# Substitutions in a nanobody against a Marivirga lumbricoides ATPase

The target is an ATPase from Marivirga lumbricoides, or possibly one domain of it: MVAIEQINYIKSPSSKIYKTLTTQEGLSNIWTPKLKVKPEIGFVNEFDFDEGYLTKMKVQELRGNKWVLWECIDSDPEWVETKVSFELSENENVTTIVLKHFDWKEMTGFYRWCNYNWAMFLWRLKKYCEK

Starting nanobody, numbered sequentially along the chain: DVQLVESGGGLVQPGGSLRLSCAASGRTVSDYAMGWFRQAPGKAREFVVAINWEDFILDAVSLEGRFTISRDNAKNTVYLQINSLRPEDTAVYYCASTGSPNSFFWHREKVYAYWGQGTLVTVSS

Every effect comes from comparing modelled interfaces, so structures and outcomes alike are computed, not measured.

## 1. Phe104Asn

Binder Phe104, in CDR3, packs against target Phe49, Trp79, Phe110, Cys114 and Asn117, with backbone hydrogen bonds to target Asp50 and Trp113. The predicted verdict on Phe104Asn is inconsequential, so the starting design remains the running best.

Asparagine loses that packing, while its backbone and binder Ser103 hydrogen-bond to target Glu51. These bonds may compensate, though they hardly explain why losing the ring costs so little.

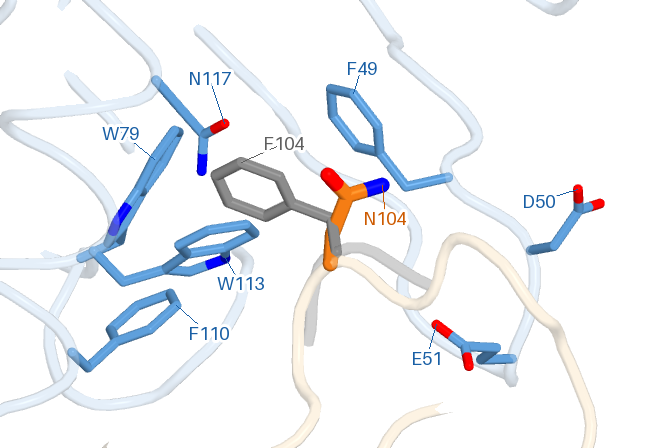
Phe104Asn near target Phe49, Glu51, Trp79 and Phe110, with the old side chain gray, the new one orange and target residues blue. In every panel, a dashed line is a polar contact in that particular model; the text follows the consensus of the predictions, so the two can differ.

## 2. Ser103Ala, Phe104Ile and Phe105Arg

In CDR3, Ser103 hydrogen-bonds to target Asp50, Phe104 occupies the target's aromatic pocket, and Phe105 lies against target Phe49, Tyr53, Asp76 and Phe110. With all three substituted, the complex is predicted to be looser than with the running best.

Ala103 loses the hydrogen bond, and Ile104 keeps only part of the packing. Arg105 gains a salt bridge to target Glu51 and hydrogen bonds to target Thr55 and Ser75. These polar contacts may not repay the removal of both rings.

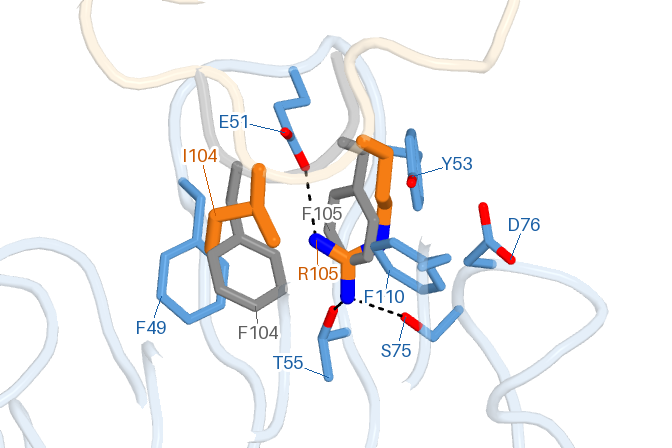
Phe105Arg and Phe104Ile with target Phe49, Glu51, Tyr53, Thr55, Ser75 and Phe110.

## 3. Ser103Ala

This time only binder Ser103 changes, giving up the hydroxyl that bonds to target Asp50. The prediction classes Ser103Ala as affinity-enhancing, and it becomes the running best.

Alanine only grazes target Asp50, but binder Phe105 now reaches target Trp79. The serine's bond may have been worth little in competition with water, and releasing it may let the loop settle.

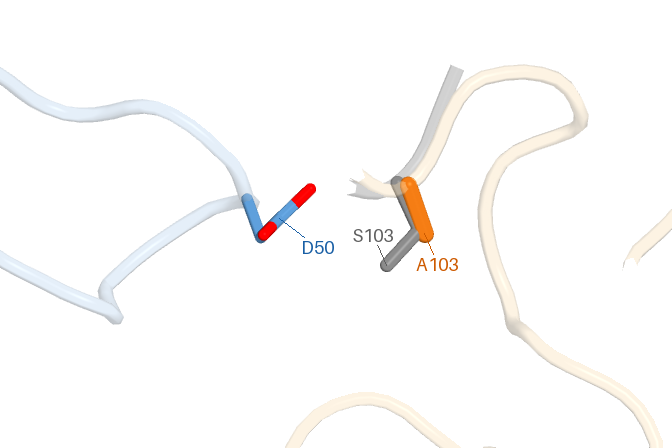
Ser103Ala beside target Asp50.

## 4. Phe104Leu and His107Ser

Binder Phe104 fills the aromatic pocket, while His107, also in CDR3, hydrogen-bonds to target Asp76 and rests on target Phe110. If the binder acquires both substitutions, the complex is expected to be far less stable.

No reliable pose emerges, so new contacts cannot be read. Shrinking both side chains may leave CDR3 poorly anchored.

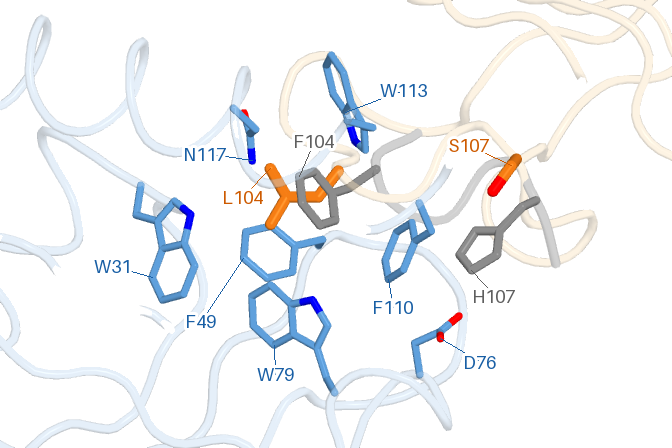
Phe104Leu and His107Ser with target Phe49, Asp76, Trp79, Phe110 and Trp113.

## 5. Trp106Arg and His107Tyr

In CDR3, Trp106 leans on target Trp113, and His107 contacts target Asp76 and Phe110. The computed verdict on this double mutant is strongly detrimental.

The binder cannot be placed with confidence. Arginine may be a poor replacement for an aromatic ring here, or tyrosine may be too long to reproduce the histidine's hydrogen bond.

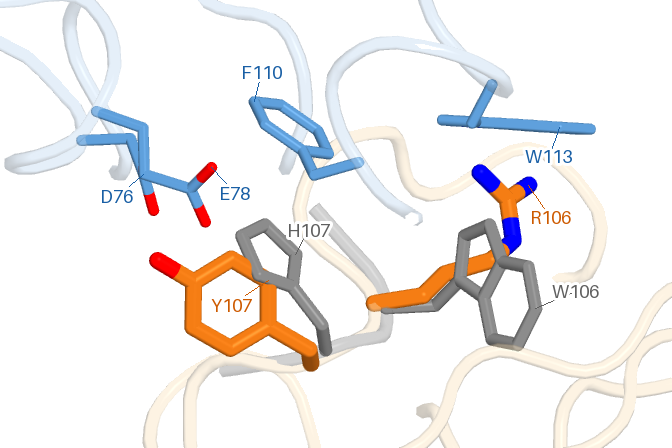
His107Tyr and Trp106Arg laid onto the earlier design's pose, near target Asp76, Glu78, Phe110 and Trp113.

## 6. Phe105Tyr

Binder Phe105 touches target Phe49, Tyr53, Asp76, Trp79 and Phe110. The modelled complex bearing Phe105Tyr is about as tight as the running best, which stays.

Tyrosine keeps much of the packing and hydrogen-bonds to target Thr55, but both it and binder Phe104 lose touch with target Phe49 and Trp79. The polar gain and hydrophobic loss plausibly cancel.

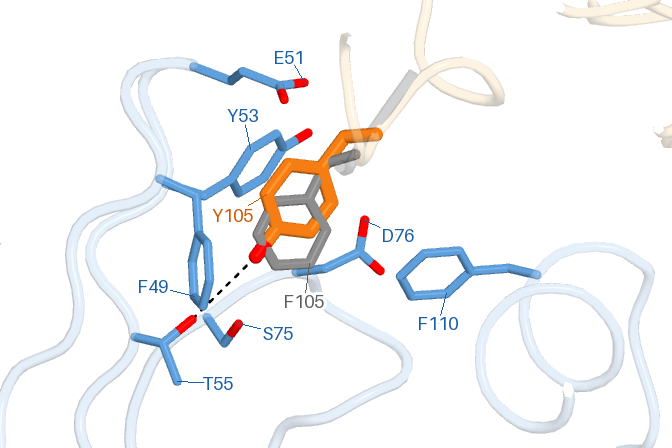
Phe105Tyr with target Phe49, Glu51, Tyr53, Thr55, Asp76 and Phe110.

## 7. Asn52Phe and Phe56Arg

In CDR2, Asn52 brushes target Trp113, and Phe56 packs against the same ring. This mutant is predicted to be sharply affinity-reducing.

Its pose is too uncertain to interpret. Crowding at binder position 52 and a charge replacing the ring at 56 are both possible causes.

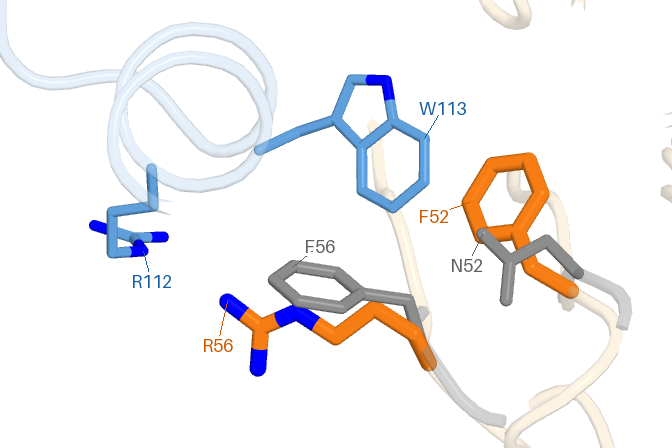
Phe56Arg and Asn52Phe laid onto the earlier design's pose, beside target Arg112 and Trp113.

## 8. Ser100Arg and Trp106Phe

In CDR3, Ser100 has no lasting target contact, and Trp106 sits on target Trp113. With both substitutions the complex is expected to be more stable, making this the new running best.

Arg100 lies against target Glu51, and Phe106 retains target Trp113. Binder Phe56, Leu58 and Val61 gain contacts with target Arg112, Trp113 and Thr108 respectively, though binder Glu54 loses its hydrogen bond to target Tyr116. A positive charge may suit the acidic target loop, or the smaller ring may allow a closer fit. Neither substitution is tested alone.

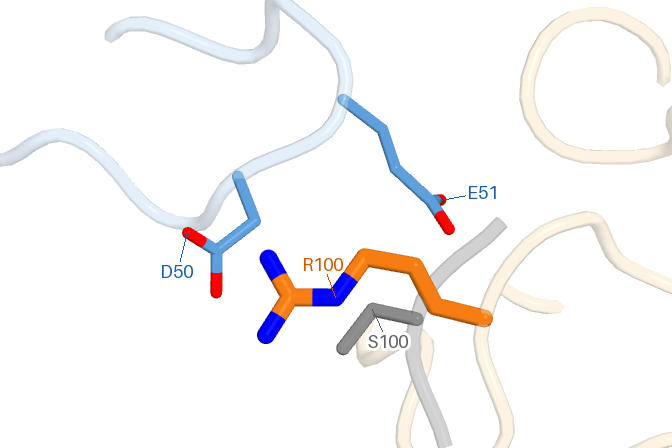
Ser100Arg beside target Asp50 and Glu51.

## 9. Asn102Arg

Binder Asn102, in CDR3, makes no persistent contact with the target. Asn102Arg comes out as inconsequential in the prediction and is not kept.

Arginine finds no partner either, which probably explains the result. The hydrogen bond from binder Glu54 to target Tyr116 returns without evident benefit.

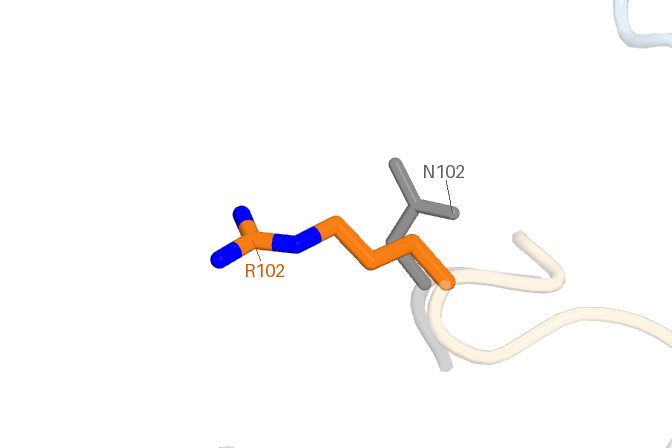
Asn102Arg, with no target residue close enough to draw.

## 10. Asn52Arg, Asp59Gln and Phe104Tyr

In CDR2, Asn52 and Asp59 lightly touch target Trp113 and Gly109 respectively, while binder Phe104 sits in its pocket. The complex with all three substitutions is predicted to be about as tight as the running best, which is retained.

Arg52 packs against target Trp113, Gln59 stays peripheral, and Tyr104 preserves most of the pocket contacts. The pocket appears to accept a similar ring with an added hydroxyl.

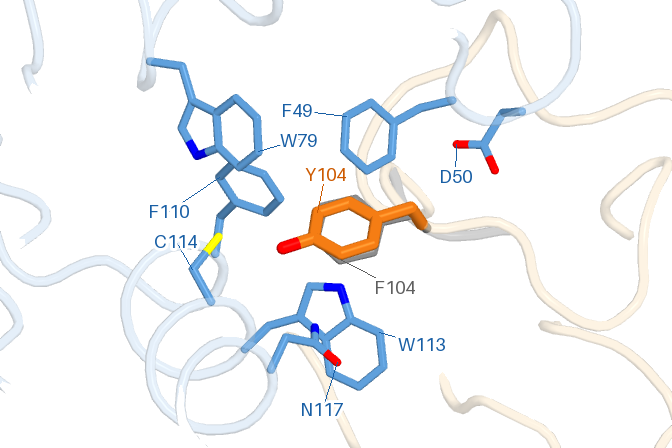
Phe104Tyr among target Phe49, Trp79, Phe110, Trp113, Cys114 and Asn117.

## 11. Phe56Ile and Ala103Lys

Binder Phe56 spans target Arg112, Trp113 and Tyr116, whereas binder Ala103 now has no regular partner. The computed classification for this pair is affinity-neutral, and it is not carried forward.

Ile56 keeps only target Trp113, and Lys103 makes backbone hydrogen bonds to target Glu51 and Trp113. Binder Phe104 loses target Trp79 and Phe110. Added hydrogen bonding may offset the thinner packing.

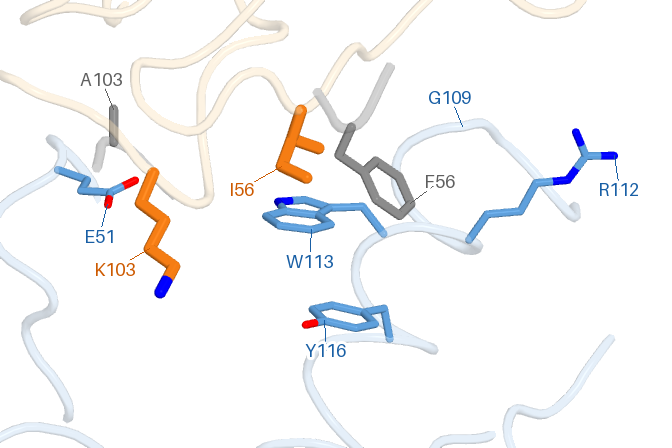
Phe56Ile and Ala103Lys with target Glu51, Arg112, Trp113 and Tyr116.

## 12. Phe105Ile and His107Trp

Binder Phe105 contacts target Phe49, Tyr53, Asp76 and Phe110, and binder His107 shares the last two. Should the binder take both substitutions, the complex is predicted to be much less stable.

There is no trustworthy pose to inspect. Branched isoleucine may fail to cover the flat ring's footprint, and tryptophan may be too bulky for the histidine's place.

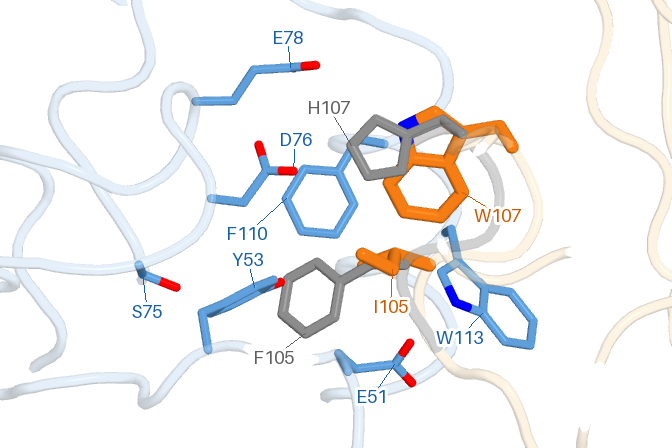
Phe105Ile and His107Trp with target Tyr53, Asp76, Glu78 and Phe110.

## 13. Ala33Pro

Binder Ala33, in CDR1, does not consistently touch the target. The predicted effect of Ala33Pro is inconsequential, leaving the running best unchanged.

Proline adds no contact and disturbs none, suggesting that the backbone here tolerates its rigidity.

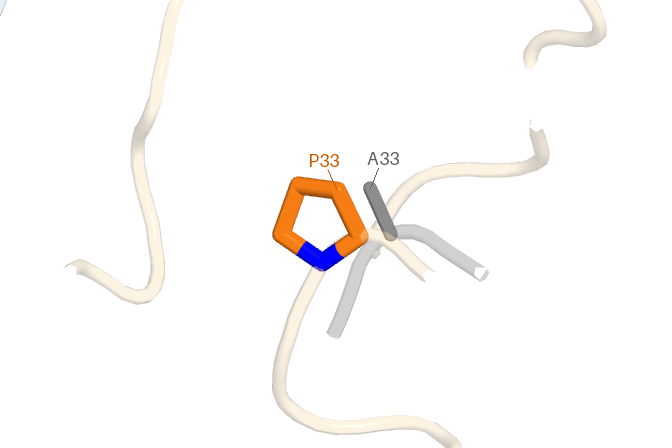
Ala33Pro, with no target residue near enough to show.

## 14. His107Ser

Binder His107, which bonds to target Asp76 and packs against target Phe110, now changes alone. The complex bearing His107Ser is expected to be looser than with the running best.

Serine holds neither contact, and binder Arg108 loses its salt bridge to target Glu78. Histidine therefore seems both to grip the target and to position its neighbour. This probably accounts for part of the loss in mutant 4.

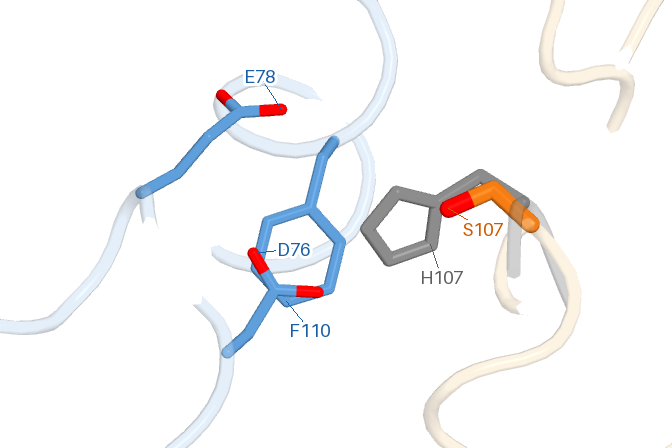
His107Ser with target Asp76, Glu78 and Phe110.

## 15. Ala33Pro, Asn52Asp and Asn102Arg

Binder Ala33 and Asn102 lack stable target contacts, and binder Asn52 only skims target Trp113. The triple mutant is classed as affinity-enhancing in the prediction and becomes the running best.

Asp52 packs against target Trp113, Arg102 just reaches target Glu51, and Pro33 still has no partner. Binder Leu58 gains target Phe110, and binder Lys110 hydrogen-bonds to the backbone of target Gly52. Since Ala33Pro and Asn102Arg are each neutral alone, Asn52Asp is the likeliest contributor, perhaps by reseating CDR2, though a joint effect remains possible.

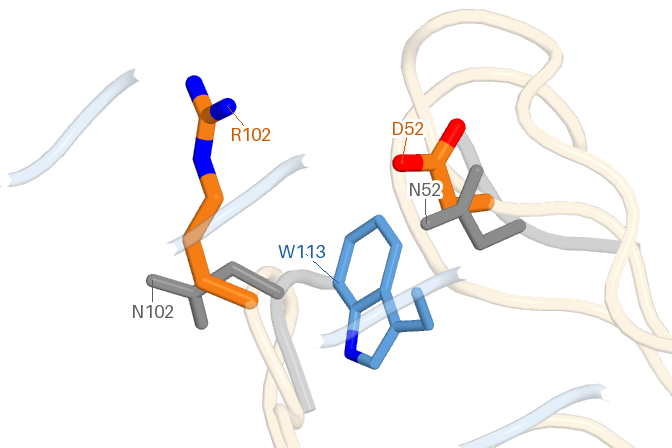
Asn52Asp and Asn102Arg, shown with target Trp113.

## 16. Asp52Asn, Arg100Gly and Glu109Leu

Binder Asp52 rests on target Trp113, binder Arg100 lies along target Asp50 and Glu51, and Glu109 in CDR3 has no firm contact. With these three substitutions, the modelled complex is less stable.

Asn52 returns to a glancing contact, neither Gly100 nor Leu109 engages the target, and binder Lys110 loses its bond to target Gly52. Undoing parts of two earlier gains is a plausible cause, although Glu109Leu could also contribute.

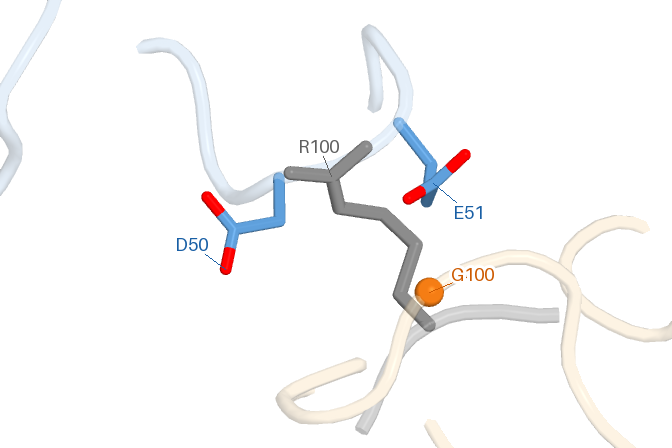
Arg100Gly beside target Asp50 and Glu51.

## 17. Asp52Arg and Phe104Leu

Binder Asp52 contacts target Trp113, and binder Phe104 nestles among target Phe49, Trp79, Phe110, Trp113, Cys114 and Asn117. The computed verdict on replacing both is severely detrimental.

Arg52 still meets target Trp113, but binder Trp53 loses it, and Leu104 packs only against target Phe49 and Trp113. Arg52 is tolerated in mutant 10, as is losing the ring in mutant 1, so the damage may come from weakening CDR2 and CDR3 together.

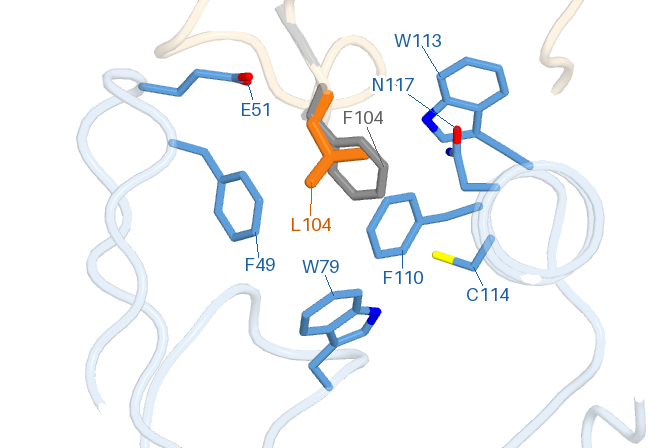
Phe104Leu among target Phe49, Trp79, Phe110, Trp113, Cys114 and Asn117.

## The overall best design

Mutant 15 is the overall best, with a confidently modelled interface and far better predicted binding than the start. It carries Ala33Pro, Asn52Asp, Ser100Arg, Asn102Arg, Ser103Ala and Trp106Phe.

Final sequence: DVQLVESGGGLVQPGGSLRLSCAASGRTVSDYPMGWFRQAPGKAREFVVAIDWEDFILDAVSLEGRFTISRDNAKNTVYLQINSLRPEDTAVYYCASTGRPRAFFFHREKVYAYWGQGTLVTVSS

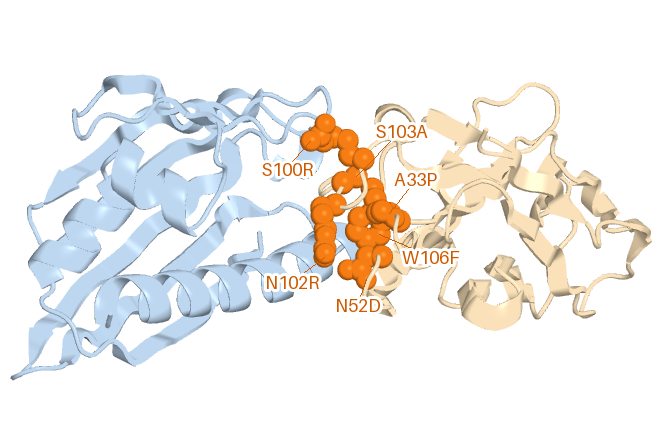
The whole final complex, with the target pale blue, the binder pale orange and side chains that differ from the start as orange spheres.

## What this target wants from a binder

The predictions favor an aromatic CDR3 core, with binder Phe104, Phe105 and Phe106 covering target Phe49, Tyr53, Trp79, Phe110 and Trp113. Tyrosine appears acceptable at binder positions 104 and 105. Histidine is preferred at binder position 107, where it bonds to target Asp76, and every mutant replacing it fares worse.

Around that core, the favored design puts basic side chains beside the target's acidic loops: binder Arg100 by target Asp50 and Glu51, binder Arg108 by target Asp76 and Glu78, and binder Lys110 by target Gly52. Alanine is favored over serine at binder position 103. In CDR2, hydrophobic Trp53, Phe56 and Leu58 gather around target Trp113, probably helped by binder Asp52.

The predictions argue against leucine or isoleucine at binder position 104, isoleucine or arginine at 105, phenylalanine at 52, and arginine at 56 or 106. Each appears only alongside other substitutions, and asparagine alone at 104 is neutral, so these warnings are tentative. Trading aromatic packing for extra hydrogen bonds brings no predicted gain, so the favored course is to keep the rings and His107 and adjust the residues around them.